Designing a minibinder for a UspA domain-containing protein

The target is a UspA domain-containing protein from Bacteroidota.

Target sequence: MRSDGAIVVLSEQSEASAAALLFADTIGKNIKRTVVPIVIGGQQSKVSNVAEIGAFVDNFESAMLVFDLRDIRKIQTYLSACRNIRIPYCFVKPEQTVDFKKIAVPISMLIEDKEKGPFASMFGRFFSSEITVFEPNDYGSKAKKNSQAICTLFDSFHLSYQIRKGRKNSFGIEFEVAISAHEQSYGLVIVSASREYGLDDIIFGCKEKKIIKKAQVPIMLINPRADLYTLCD

Starting binder: SPLRDTPENRAALQRLVDEIRRIVARHGMAVEVNASLDGSLPPFSEDEEGEPSEAYYRTEGRLWKLSIRFEGNEVTINVNLIQ

Modelled complex:
Amino acid sequence: MRSDGAIVVLSEQSEASAAALLFADTIGKNIKRTVVPIVIGGQQSKVSNVAEIGAFVDNFESAMLVFDLRDIRKIQTYLSACRNIRIPYCFVKPEQTVDFKKIAVPISMLIEDKEKGPFASMFGRFFSSEITVFEPNDYGSKAKKNSQAICTLFDSFHLSYQIRKGRKNSFGIEFEVAISAHEQSYGLVIVSASREYGLDDIIFGCKEKKIIKKAQVPIMLINPRADLYTLCD
Amino acid sequence: SPLRDTPENRAALQRLVDEIRRIVARHGMAVEVNASLDGSLPPFSEDEEGEPSEAYYRTEGRLWKLSIRFEGNEVTINVNLIQ
Repeated sequence: MRSDGAIVVLSEQSEASAAALLFADTIGKNIKRTVVPIVIGGQQSKVSNVAEIGAFVDNFESAMLVFDLRDIRKIQTYLSACRNIRIPYCFVKPEQTVDFKKIAVPISMLIEDKEKGPFASMFGRFFSSEITVFEPNDYGSKAKKNSQAICTLFDSFHLSYQIRKGRKNSFGIEFEVAISAHEQSYGLVIVSASREYGLDDIIFGCKEKKIIKKAQVPIMLINPRADLYTLCD
Repeated sequence: SPLRDTPENRAALQRLVDEIRRIVARHGMAVEVNASLDGSLPPFSEDEEGEPSEAYYRTEGRLWKLSIRFEGNEVTINVNLIQ
């Protein structure tokens, strides 16, 4: 997490939902960062349309984006706009509550899933969150190695965490965790964005869209770092 | 917004429509594609039964807005040139 960047709340409405604002304010208060609400396309807005979000992040000191997700039809639009940003971006629906007591971290075999660790640690350190690492039902050891790396980080901060085994493999574990998170009292699920995002994914849906559409708790997305998986994959 | 109905933009639109048709065909579905070079196609209604969605797609130096609606074994896609 950048030490001096703002938490930016993005909405296409004249005012962001109470849930999105509370999500951002709660985080900002605990990690001592300014919260900046921006109306996309509003008069004199720094973000004139959704397609300019990436440029905005490049030019404005941002540590996290929080989307006021009012209309599930906009999920692909927001995902497309955020493909190359290096900060986490969260989706909060108006009906969702803000509760960071329990955080869910599903882990796959992909090396970029290690990058969930620092963001989960933020919640453990500043909210005393109970972190659950969900391991996939995979053949092989790659996902276990990712889980161990993340737990080593948690141990270095003396965080409270547990490990649970999911039913799905690496390609299904994030969806499995996200759709059951509310029932199991998790207040956030951390998800890695897909490495590839093409026209097929736009038309027929990518994993991120399906997760965000169905989730009853906020979702934090983290883009994969190409330099990381090109060297290690 | 400036008029964007140029031979270059018409050719780019045709390439995009052809790719959309190929993708949809690979999924075994029928497709209806409607297109506009001046942004005039409206978004789909708020009816969630069809699972409508919107997305921006940048290709060949152009920004397109796609509006997508599924209905049975058919997908309708409205393509608007934005930039």

All structures and binding effects here are computed predictions that would need experimental confirmation.

1. Is the Phe44Trp candidate predicted to bind more tightly than the starting binder, the initial template? No, binding is essentially unchanged. Neither aromatic side chain at this loop position makes steady contact with the target, and the template stays.

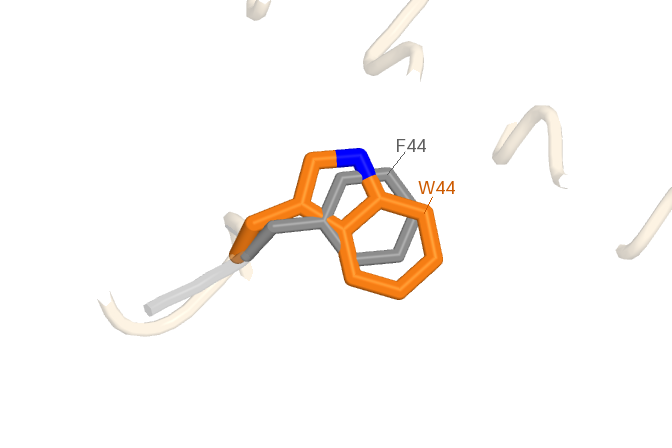
Phe44Trp, with no target residue close enough to draw; close-ups show old side chains in gray, new ones in orange and target residues in blue. Dashes in these pictures mark polar contacts in a single prediction; only those that persist from model to model count as bonds in the text.

2. How is Glu49Pro expected to bind compared with the template? More tightly, so it becomes the template. Contacts do not explain this, since neither loop residue steadily touches the target; proline may stiffen the loop.

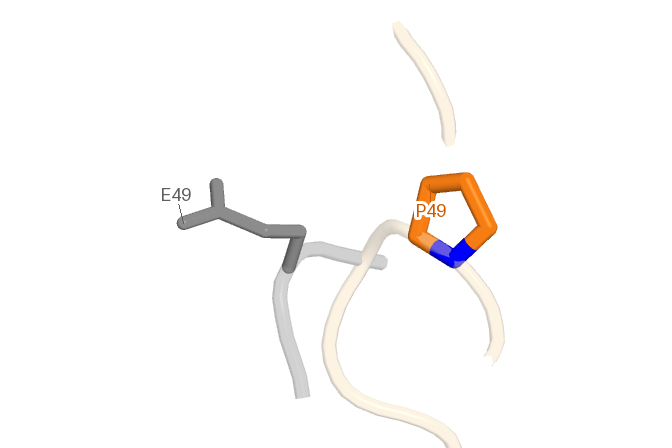
Glu49Pro, with no target residue within drawing distance.

3. How does Leu16Phe/Glu54Leu look for predicted binding? Poor; it deteriorates. Phe16 in helix 1 packs more fully against target Leu199, but Leu54 in strand 2 loses glutamate's salt bridge to target Lys74 and backbone pairing with target Thr77. The binder's Glu46 also loses its salt bridge to target Arg73. These polar losses probably outweigh the added packing.

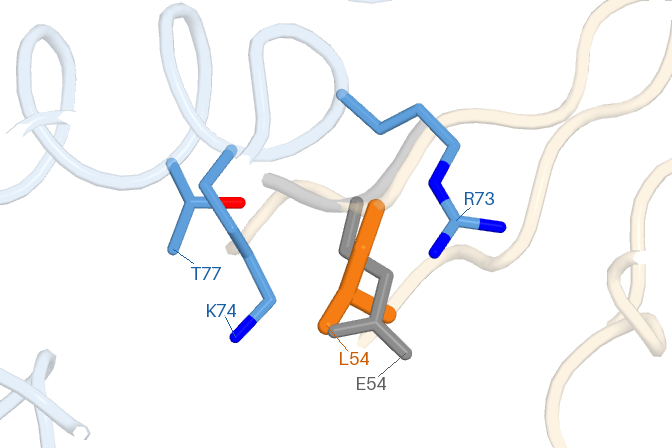
Glu54Leu beside target Arg73, Lys74 and Thr77.

4. Is Pro52Leu predicted to be the better binder? Yes, and it becomes the template. Both residues pack against target Arg73, but the binder's Glu54 now pairs its backbone with that arginine's. Removing proline may let strand 2 settle closer to the target.

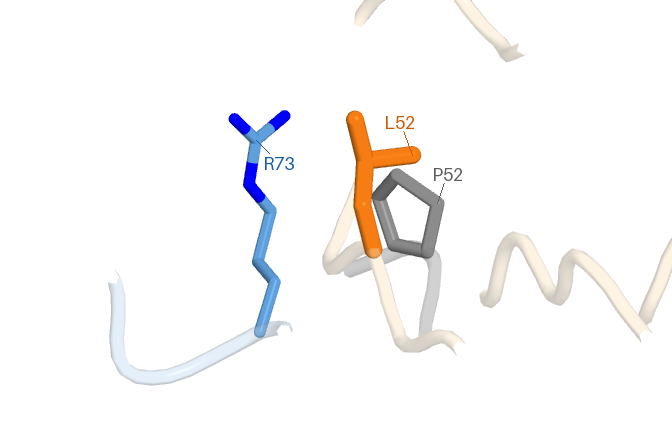
Pro52Leu beside target Arg73.

5. Is Glu54Lys/Tyr57Asn/Ile68Leu predicted to bind more tightly than the template? No, far more weakly, and no reliable bound arrangement emerges. Lys54 puts positive charge where glutamate lay beside target Arg73 and Lys74, while Asn57 removes a ring that covered target Leu199. Either could hurt, though neither can be separated from the mutation of Ile68, which only grazed the target from strand 3.

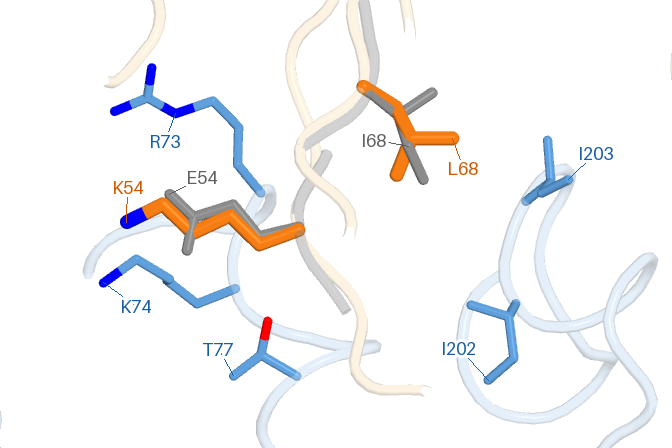
Glu54Lys and Ile68Leu laid onto the earlier pose, with target Arg73, Lys74, Thr77, Ile202 and Ile203.

6. How does Glu46Asp/Phe70His compare with the template in predicted binding? It binds more tightly and is carried forward. The shorter loop residue Asp46 keeps the salt bridge to target Arg73 without glutamate's close approach to target Asp71, a like charge. In strand 3, His70 still rests on target Phe204 and adds a hydrogen bond to the backbone of target Ile203. Either mutation could be responsible.

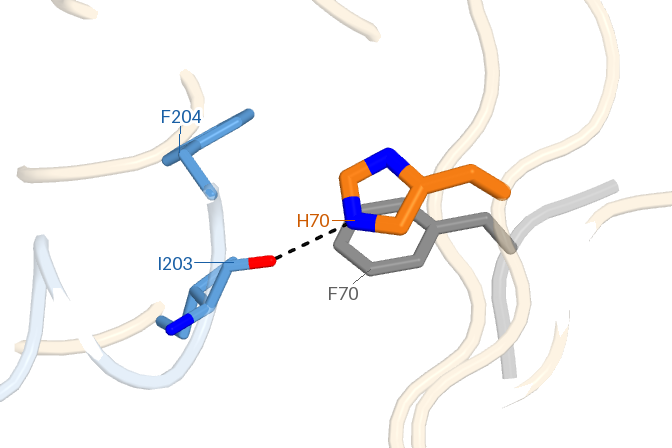
Phe70His beside target Ile203 and Phe204.

7. What is the binding outlook for Ile20Tyr/Leu66Thr? Poor, with weaker binding predicted. Tyr20 in helix 1 still covers target Leu199 and Ile203, and Thr66 in strand 3 meets target Ile202. However, the binder's Ile23 and Val24 lose target Phe204, and His70 loses its hydrogen bond. The bulky tyrosine may shift the helix.

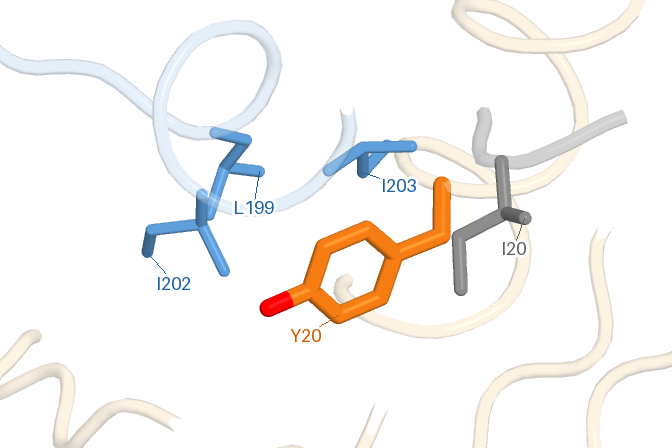
Ile20Tyr with target Leu199, Ile202 and Ile203.

8. Is Leu3Asp predicted to be the better binder? No, it is comparable, and the template stays. This loop position has no lasting target contact with either side chain, so the new charge has no evident partner.

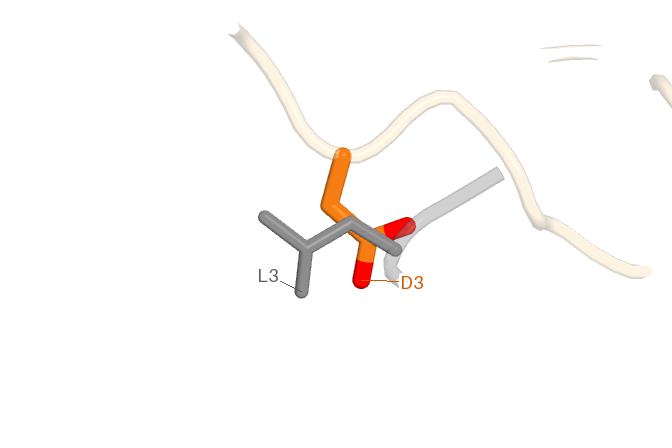
Leu3Asp, with no target residue near enough to show.

9. Is Ser53Trp/His70Met expected to bind more tightly than the template? No, more weakly. Unlike the small serine, Trp53 in strand 2 packs against target Arg73, Ile203, Phe204 and Lys209 and hydrogen-bonds to the backbone of target Ile202. But Met70 cannot make histidine's hydrogen bond, and the binder's Val24 and Ile68 lose packing. The large indole may crowd its neighbors.

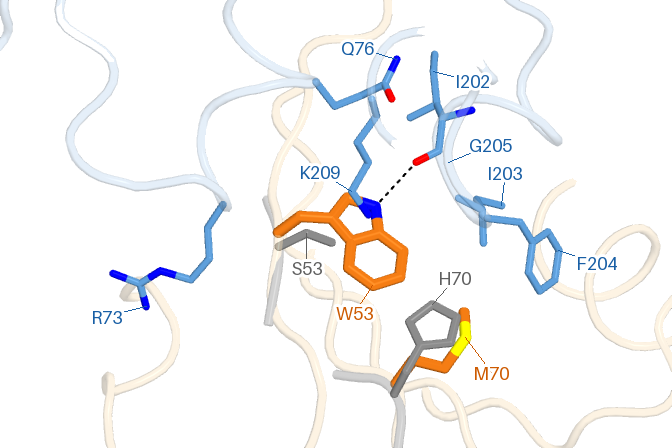
Ser53Trp and His70Met among target Arg73, Gln76, Ile202, Ile203, Phe204, Gly205 and Lys209.

10. How is Asp46Leu/Tyr56Glu predicted to bind relative to the template? Far more weakly. Leu46 touches target Arg73 but cannot form a salt bridge. In strand 2, Glu56 only brushes target Thr77, on which the tyrosine ring rested. Both losses plausibly contribute.

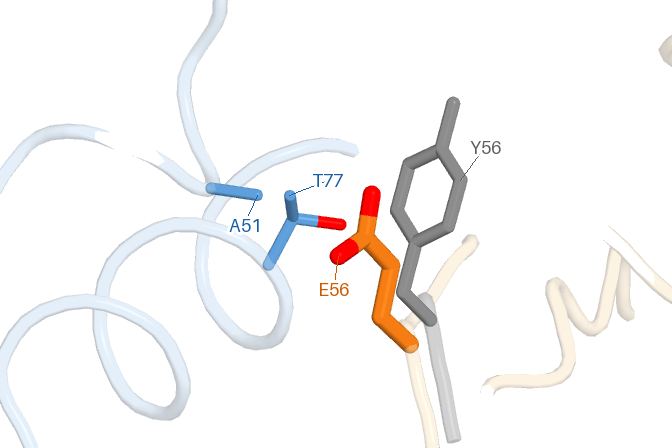
Tyr56Glu near target Ala51 and Thr77.

11. How does Met29Lys/Ser53Asp look for predicted binding? Promising: it improves, making this the template. Lys29 in a loop packs against target Phe204 as methionine did, while Asp53 turns a glancing contact with target Lys209 into a salt bridge. The binder's His70 and Val75 also gain packing. The new charge pair is the likelier cause, though the mutations arrive together.

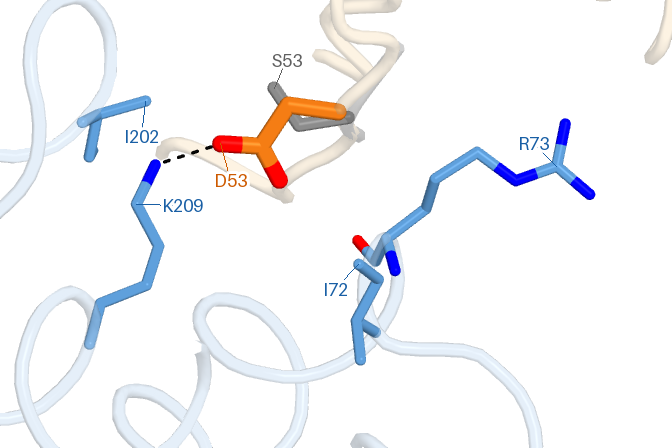
Ser53Asp with target Ile72, Arg73, Ile202 and Lys209.

12. Is Leu16Phe/Arg26Lys/Lys29Arg predicted to be the better binder? No, it is comparable, and none of these mutations is kept. Phe16 again packs against target Leu199, Lys26 in helix 1 gives up a faint contact with target Asp200, and Arg29 stays on target Phe204. Small gains and losses may cancel.

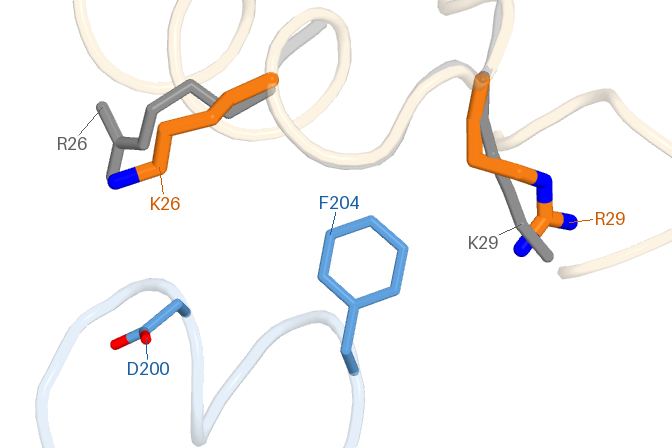
Lys29Arg and Arg26Lys with target Asp200 and Phe204.

13. Is Leu3Asp/Leu52Lys/Ser67Asp predicted to bind more tightly than the template? Yes, and it takes over as the template. Lys52 packs against target Arg73 as leucine did, while positions 3 and 67, the latter in strand 3, stay clear of the target. The contacts offer no explanation. Leu3Asp alone was neutral earlier, which hints at the other two mutations.

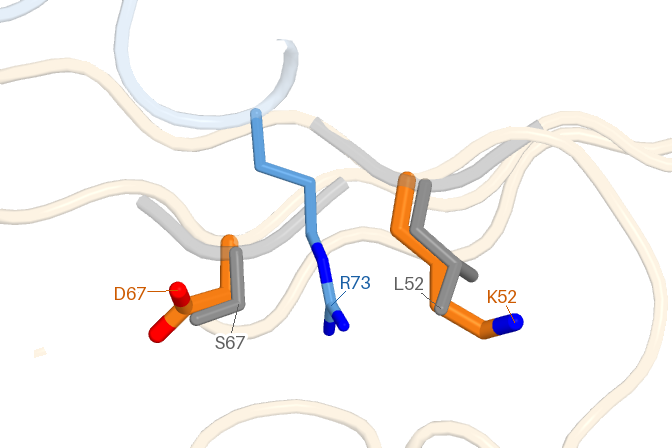
Leu52Lys and Ser67Asp, with target Arg73.

14. How is Ile77Leu expected to bind compared with the template? About equally, so the template stays. Both isomers pack against target Ile203 from strand 4, suggesting that hydrophobic bulk matters more here than branching.

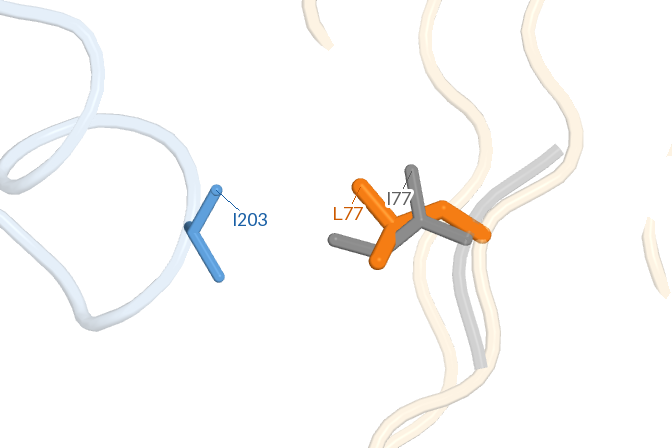
Ile77Leu beside target Ile203.

15. What is the binding outlook for Glu54Pro? Very poor, with far weaker binding predicted. The binder's Glu54 paired backbones with target Arg73, formed a salt bridge with target Lys74 and hydrogen-bonded to target Thr77. Proline, lacking both a carboxylate and a backbone NH, keeps none of these bonds, and the binder's Lys52 and Ala55 lose their packing too.

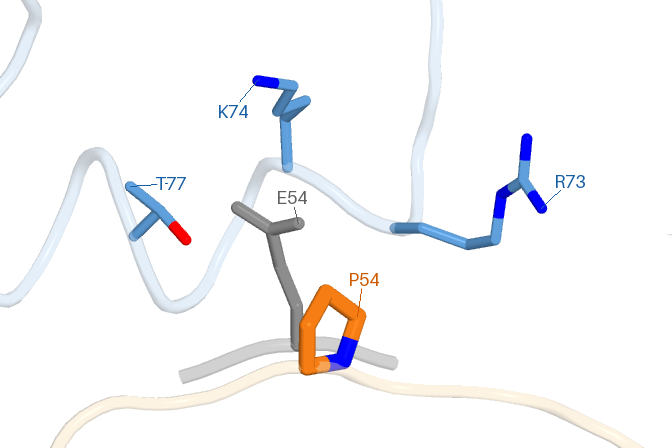
Glu54Pro with target Arg73, Lys74 and Thr77.

16. Is Phe44Ile/Glu54Tyr/Val75Tyr predicted to be the better binder? No, it is far worse. Tyr54 only skims target Arg73 and Lys74, and Ile44 loses the hydrogen bond that the Phe44 backbone makes to target Arg73 in this template. Tyr75 in strand 4 reaches target Ile203 as well as Phe204, but the binder's His70 loses its hydrogen bond. Given candidate 15, replacing Glu54 is a likely contributor.

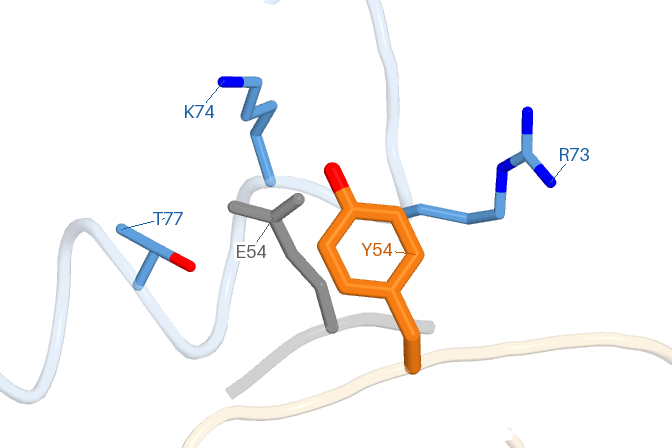
Glu54Tyr with target Arg73, Lys74 and Thr77.

17. Is Asp53Gln predicted to bind more tightly than the template? No, more weakly. Glutamine hydrogen-bonds to target Lys209 and the backbone of target Ile202, but forfeits the salt bridge to that lysine. This single mutation suggests that charge is worth more here than neutral hydrogen bonds.

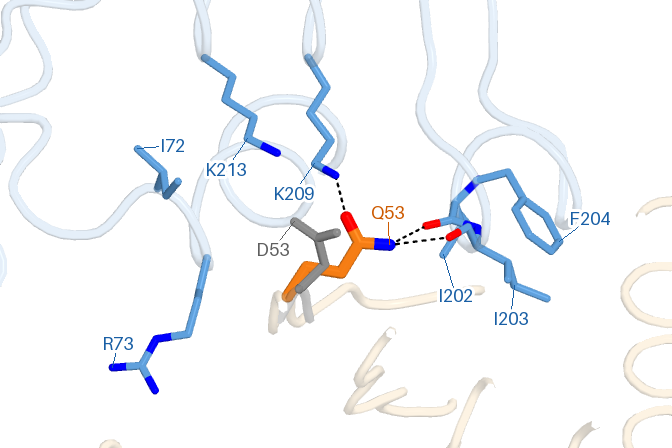
Asp53Gln among target Ile72, Arg73, Ile202, Ile203, Phe204, Lys209 and Lys213.

The best design is candidate 13, predicted to bind far better than the starting binder, with a confidently modelled interface. It accumulates Leu3Asp/Met29Lys/Glu46Asp/Glu49Pro/Pro52Lys/Ser53Asp/Ser67Asp/Phe70His.

Final binder: SPDRDTPENRAALQRLVDEIRRIVARHGKAVEVNASLDGSLPPFSDDEPGEKDEAYYRTEGRLWKLDIRHEGNEVTINVNLIQ

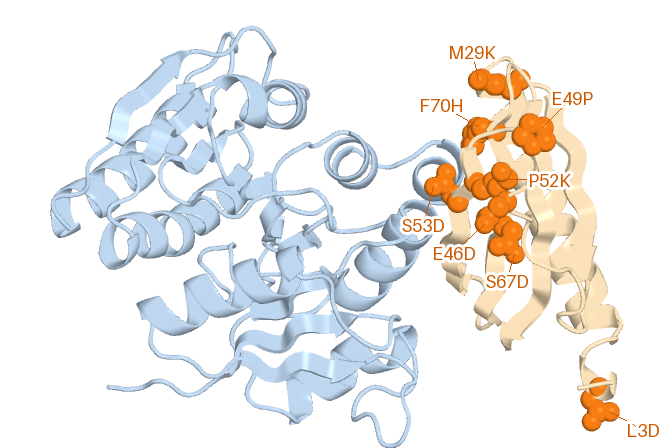
The final complex, with the target pale blue, the binder pale orange and side chains that differ from the start as orange spheres.

The predictions favor a binder that covers the target's hydrophobic Leu199, Ile202, Ile203 and Phe204 with snugly fitting nonpolar side chains: the binder's Ile20, Ile23, Val24, Tyr57, Ile68, Val75 and isoleucine or leucine at 77. His70 suits this patch by combining ring packing with a hydrogen bond to the target backbone, while Tyr56 covers target Thr77.

They also favor acidic partners for the target's positive charges: binder Asp46 for Arg73, Glu51 for Lys213, Asp53 for Lys209 and Glu54 for Lys74. Glu54 has the strongest support, since every candidate replacing it is predicted to bind worse. The predictions argue against proline at binder positions 52 and 54 and against neutralizing Asp53. More tentatively, since those mutations come in groups, they disfavor bulky aromatics at 20, 53 or 75 and the loss of Asp46, Tyr56, Tyr57 or His70.